Design review of a minibinder against the probable phosphatase YcdX

Target, YcdX: MRIIADTHCHTIASTHAYSTWMENIHAAREAGLSYLAITDHGPTMPGSPGRWYFKNLKIIPRQVEGVFLLTGVECNVVDFDGTIDYVEDEHKNLDWVIASIHSSTLLTKEAPTVESCTNAWLQIAKDPRVCVIGHCGQPKFKFDYERVIPEFGRGGKLVEINNNSFHVRRDAVINCREIALLCKKHGVRVIVNTDSHFATQVGHAGLALKMLDEIGFPEELVVNSSVERFRQYLKERNIHLED

Starting binder: MTIEEIKAQAIEDAREIIGDDQVSDDAEYYVTIRPYIYKGEPKLHVRVEIVQPGGGYDVLEVVQVLFDVN

All structures and changes in binding described here are computed predictions, and none has been confirmed by measurement.

1. The first variant makes the binder mutations Arg47Leu/Gln64Val. Arg47, on strand 2, rests against target Pro46, while Gln64, on strand 3, hydrogen-bonds to the backbone of target Thr44 and Ser104. The predicted outcome is a decline, so the starting design remains the running best. No reliable bound arrangement emerges. Valine cannot make glutamine's side-chain hydrogen bonds, a plausible cost, though neither mutation is isolated.

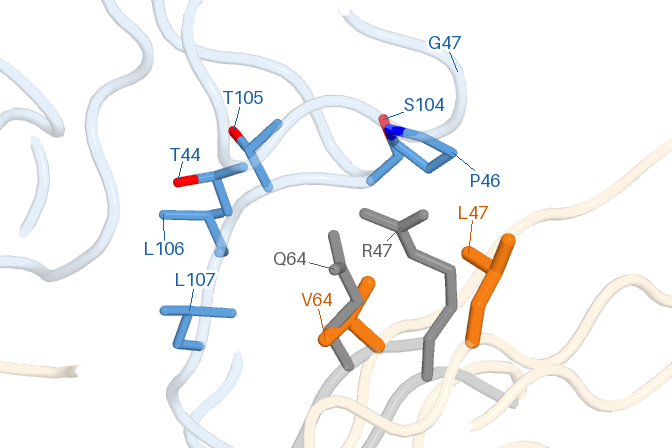
Arg47Leu/Gln64Val, with old side chains in gray, new ones in orange, and target residues including Thr44, Pro46 and Ser104 in blue. Throughout, dashed lines are the polar contacts of just the one model drawn; the text goes by what most predictions agree on, which may be fewer bonds.

2. Tyr38Asp replaces a strand 1 tyrosine that hydrogen-bonds to target Asp79. It is predicted to make the binder bind far worse than the running best. The variant cannot be placed with confidence. It probably suffers from losing the ring's reach and bringing a negative charge near an acidic target loop.

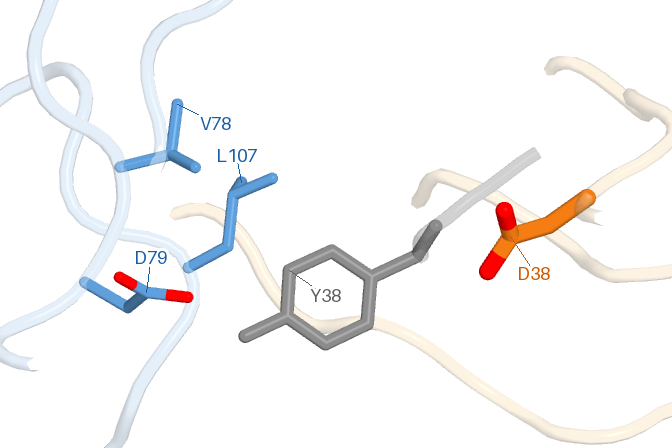
Tyr38Asp, laid onto the earlier design's pose, with target Val78, Asp79 and Leu107.

3. Consider Leu66Phe, on strand 3, where the leucine lies against target Leu107. It hurts predicted binding and is dropped. The new contacts are uncertain, but since both side chains are nonpolar, the ring's size or shape may be the difficulty.

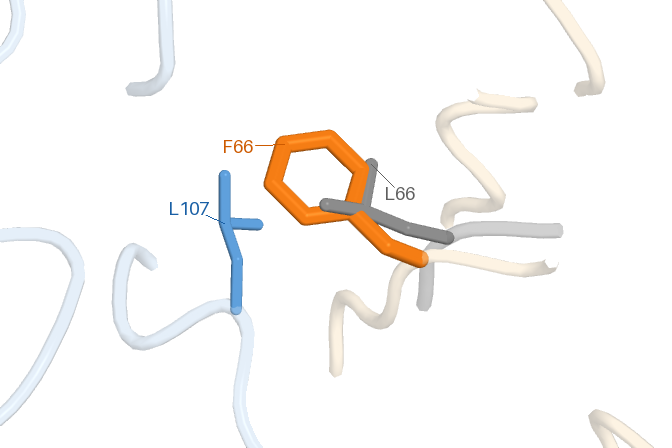
Leu66Phe beside target Leu107.

4. The next variant is Asp13Gly/Ile17Val/Lys39Ile. On helix 1, Asp13 and Ile17 touch target Lys109, with Asp13 forming a salt bridge, while the binder's loop residue Lys39 pairs with target Asp79 and Asp81. The computed outcome is a large decline, with no dependable pose. Removing the charged partners at both sites is a likely cause, and glycine may also loosen the helix.

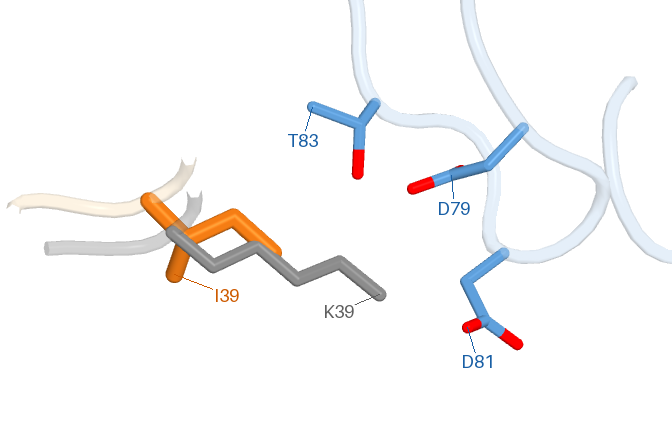
Lys39Ile with target Asp79, Asp81 and Thr83.

5. Asp13Leu/Tyr38Ile changes the residues that form a salt bridge to target Lys109 and a hydrogen bond to target Asp79. The pair is expected to make binding much worse. How this variant would sit is unresolved, but neither nonpolar replacement can supply those polar interactions, which may explain the loss.

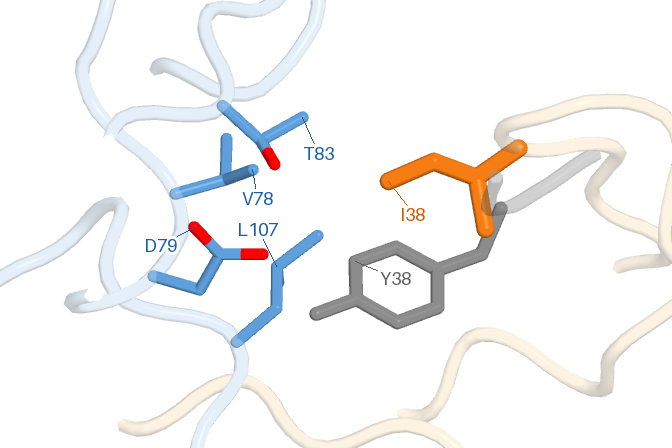
Tyr38Ile with target Val78, Asp79, Thr83 and Leu107.

6. Take Tyr38Val/Gln64Asn, where the old side chains hydrogen-bond to target Asp79 and to the backbone of target Thr44 and Ser104, respectively. It hurts predicted binding badly, and the starting design still stands. No trustworthy complex is available to inspect. Valine lacks the hydroxyl, and asparagine, one carbon shorter than glutamine, may not reach the same backbone groups.

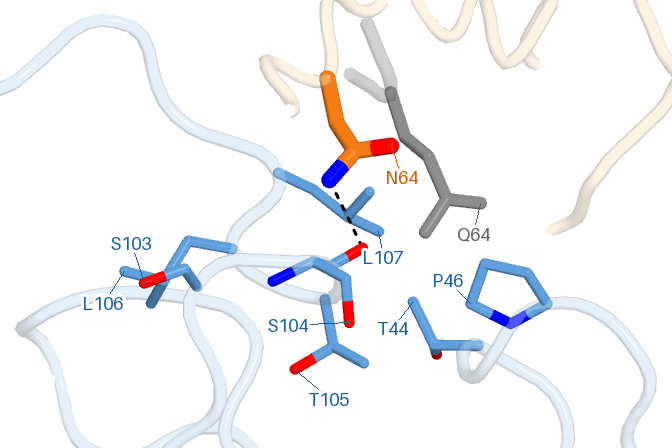
Gln64Asn with target residues including Thr44, Pro46 and Ser104.

7. A single mutation, Val62Tyr, is made on strand 3, where the valine touches target Pro46. The predicted outcome is an improvement, and this becomes the running best. Tyrosine keeps the proline contact, and binder Arg47 gains a hydrogen bond to the backbone of target Thr44. Aromatic rings often sit well against proline, so the benefit could come from packing, from the new bond, or from both.

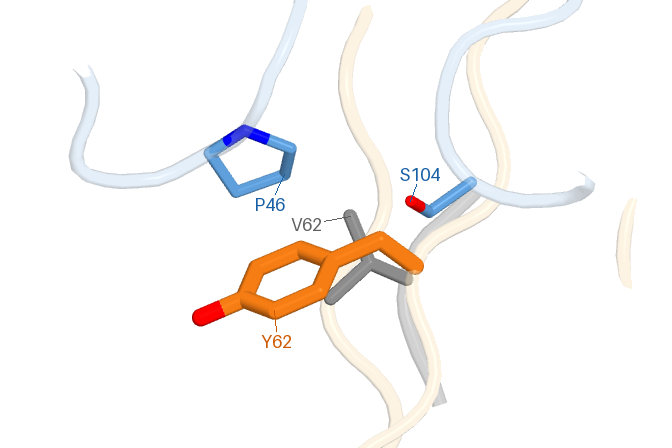
Val62Tyr with target Pro46 and Ser104.

8. In Ile17Val/Gly54Lys/Val65Leu, Ile17 on helix 1 and Val65 on strand 3 both start against target Lys109, while Gly54 on strand 2 has no lasting target contact. The mutations make modelled binding better, and all three are carried forward. Val17 and Leu65 still meet Lys109, Lys54 finds no stable partner, and binder Tyr36 loses its packing against target Thr44. These contacts do not explain the gain.

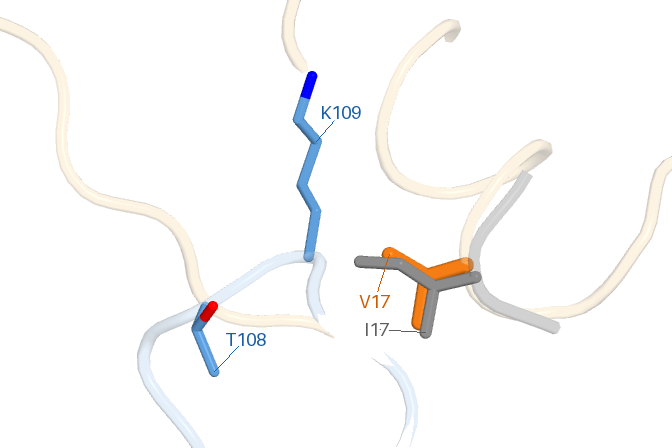
Ile17Val with target Thr108 and Lys109.

9. Consider His45Leu, on strand 2, where the histidine only grazes target Leu107. It helps predicted binding and joins the running best. Leu45 now settles against Leu107, suggesting that a nonpolar side chain suits this spot. Elsewhere, binder Arg34 gains a hydrogen bond to the backbone of target Pro43, binder Tyr36 gains one to target Thr44, and binder Leu65 meets target Thr108, so better overall seating may contribute.

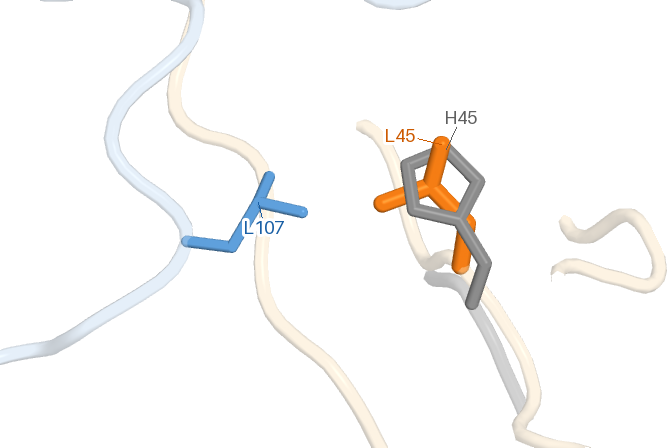
His45Leu beside target Leu107.

10. The running best next receives Tyr38Glu/Gln64Ile. Tyr38 lies against target Val78 and Asp79 and hydrogen-bonds to the latter, while Gln64 holds the backbone of target Thr44 and Ser104. The computed outcome is a steep decline, and the pair is discarded. The binding geometry is uncertain. Glutamate may be repelled by Asp79, and isoleucine has no polar group to replace the amide.

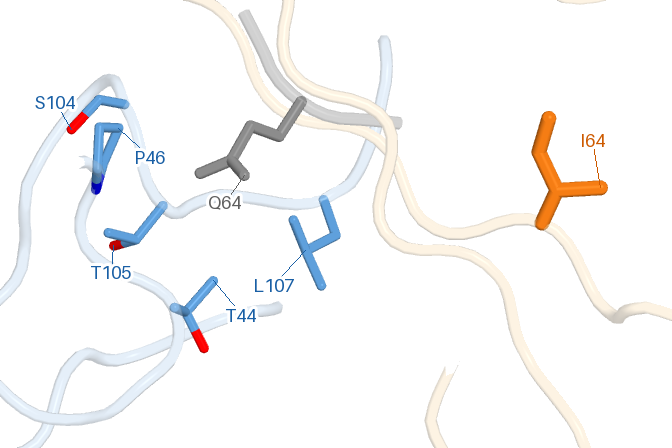
Gln64Ile, laid onto the earlier design's pose, with target residues including Thr44, Pro46 and Ser104.

11. Tyr62Ile/Gln64Thr alters the ring that touches target Pro46 and the amide that bonds to the backbone of target Thr44 and Ser104. It makes predicted binding far worse and is not kept. Ile62 contacts Pro46 and Ser104. Thr64 retains the Ser104 bond and touches target Leu107, but misses Thr44. Binder Tyr38 trades packing against target Asp79 for Leu107, binder Leu45 loses Leu107, and a salt bridge from binder Glu16 to target Lys109 disappears. The shorter side chains may shift the binder's seating, though their shares cannot be separated.

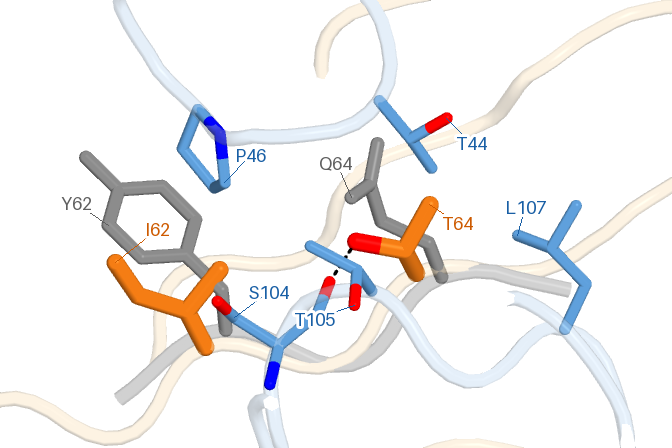
Tyr62Ile/Gln64Thr with target residues including Thr44, Pro46, Ser104 and Leu107.

12. Now take Arg47Met/Tyr62Val, which changes two residues resting on target Pro46 and restores the original valine. It helps predicted binding and becomes the running best. Met47 keeps the proline contact, while Val62 meets target Ser104. Binder Gln64 adds packing against Pro46 and binder Tyr36 against target Thr44, although binder Leu65 leaves target Thr108. Flexible, uncharged methionine may cover the proline well enough to make the tyrosine unnecessary, but neither mutation is tested alone in this background.

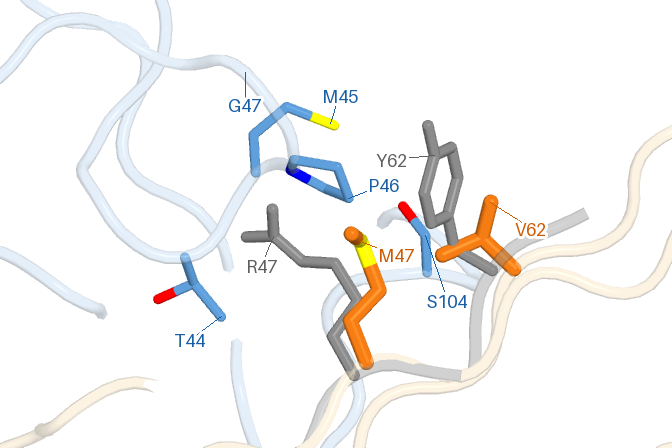
Arg47Met/Tyr62Val with target residues including Thr44, Pro46 and Ser104.

13. The mutations Glu41Lys/Leu45Asn/Met47Arg are made along strand 2. Glu41 has no persistent target partner, Leu45 touches target Leu107, and Met47 touches target Pro46. The predicted outcome is a large decline, leaving the running best unchanged. Lys41 remains unengaged, Asn45 only brushes Leu107, and Arg47 hydrogen-bonds to the backbone of target Pro43. Binder Val62, Gln64 and Leu65 gain packing, but Tyr36 loses its hydrogen bond to target Thr44, and Tyr38 and Lys39 leave target Val78 and Thr83. Giving up nonpolar contact at positions 45 and 47 is a likely cause.

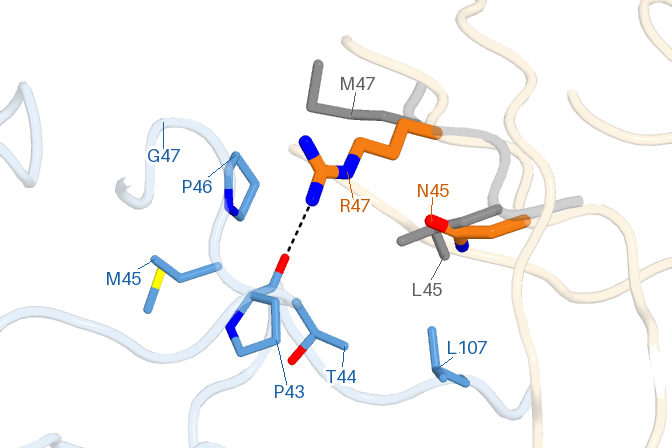
Leu45Asn/Met47Arg with target residues including Pro43, Pro46 and Leu107.

14. Glu41Lys/Tyr57Arg/Asp68Glu changes residues on strand 2, strand 3 and a loop, none in sustained contact with the target. The variant is expected to bind about as well as the running best and is not adopted. The replacements also stay off the interface, which probably explains why the added positive charge matters little.

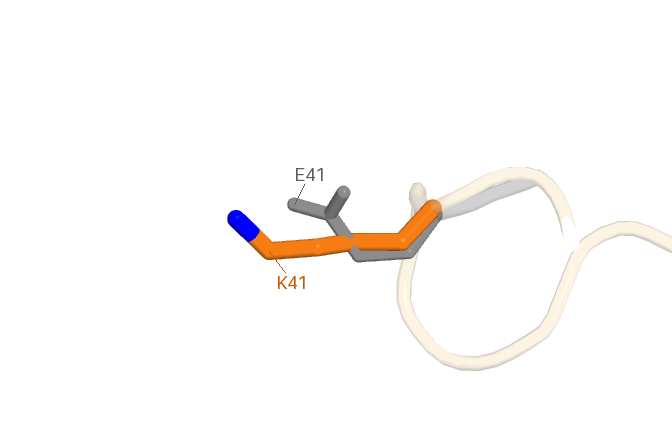
Glu41Lys, with no target residue close enough to draw.

15. Consider Tyr30Phe/Glu41Lys, on strands 1 and 2, where neither residue consistently touches the target. It leaves predicted binding essentially unchanged, and the running best stays. Neither new side chain engages the target. A second neutral variant containing Glu41Lys suggests that the loss in variant 13 comes from Leu45Asn, Met47Arg or both.

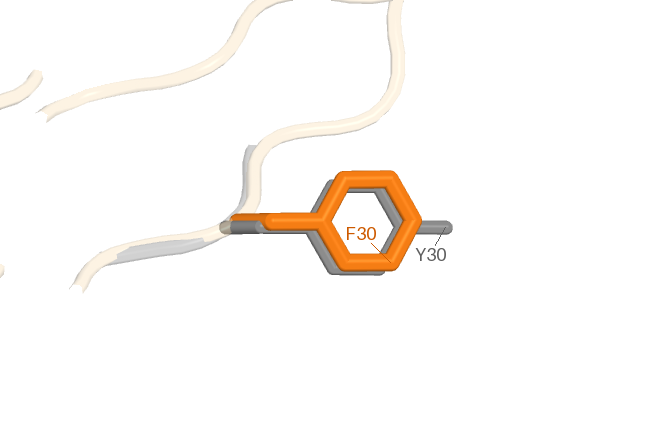
Tyr30Phe, with no target residue close enough to draw.

The overall best is variant 12, which differs from the start by Ile17Val/His45Leu/Arg47Met/Gly54Lys/Val65Leu. It is predicted to bind far better than the starting design, with a confidently modelled interface.

Final binder: MTIEEIKAQAIEDAREVIGDDQVSDDAEYYVTIRPYIYKGEPKLLVMVEIVQPKGGYDVLEVVQLLFDVN

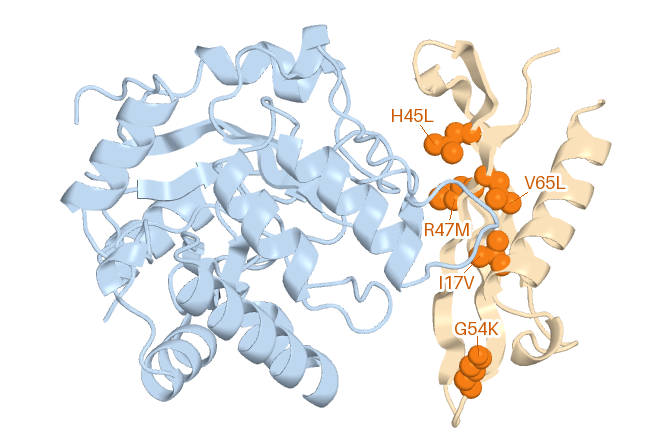
The whole final complex, with the target in pale blue, the binder in pale orange, and side chains that differ from the start as orange spheres.

The predictions favor nonpolar cover for target Leu107 and Pro46. Binder Tyr36, Leu45 and Leu66 meet the leucine, and Met47 meets the proline. Leucine is directly favored over histidine at 45 and over phenylalanine at 66. Position 62 accepts tyrosine or valine, perhaps depending on the residue at 47.

Around that packing, they favor matched polar groups. Binder Tyr38 and Lys39 offer a hydroxyl and a positive charge to the target loop bearing Asp79 and Asp81. Binder Asp13 and Glu16 pair with target Lys109, with Val17 alongside. Binder Gln64 reaches the backbone of target Thr44 and Ser104, while binder Arg34 and Tyr36 hydrogen-bond to the target's Pro43 backbone and Thr44.

The predictions argue against an acid at binder position 38, against polar residues at 45 and 47 together, and against stripping the charges from 13 and 39. Every variant that replaces Tyr38 or Gln64 is predicted to bind worse, so both are worth keeping, although Gln64 is only ever changed alongside another residue.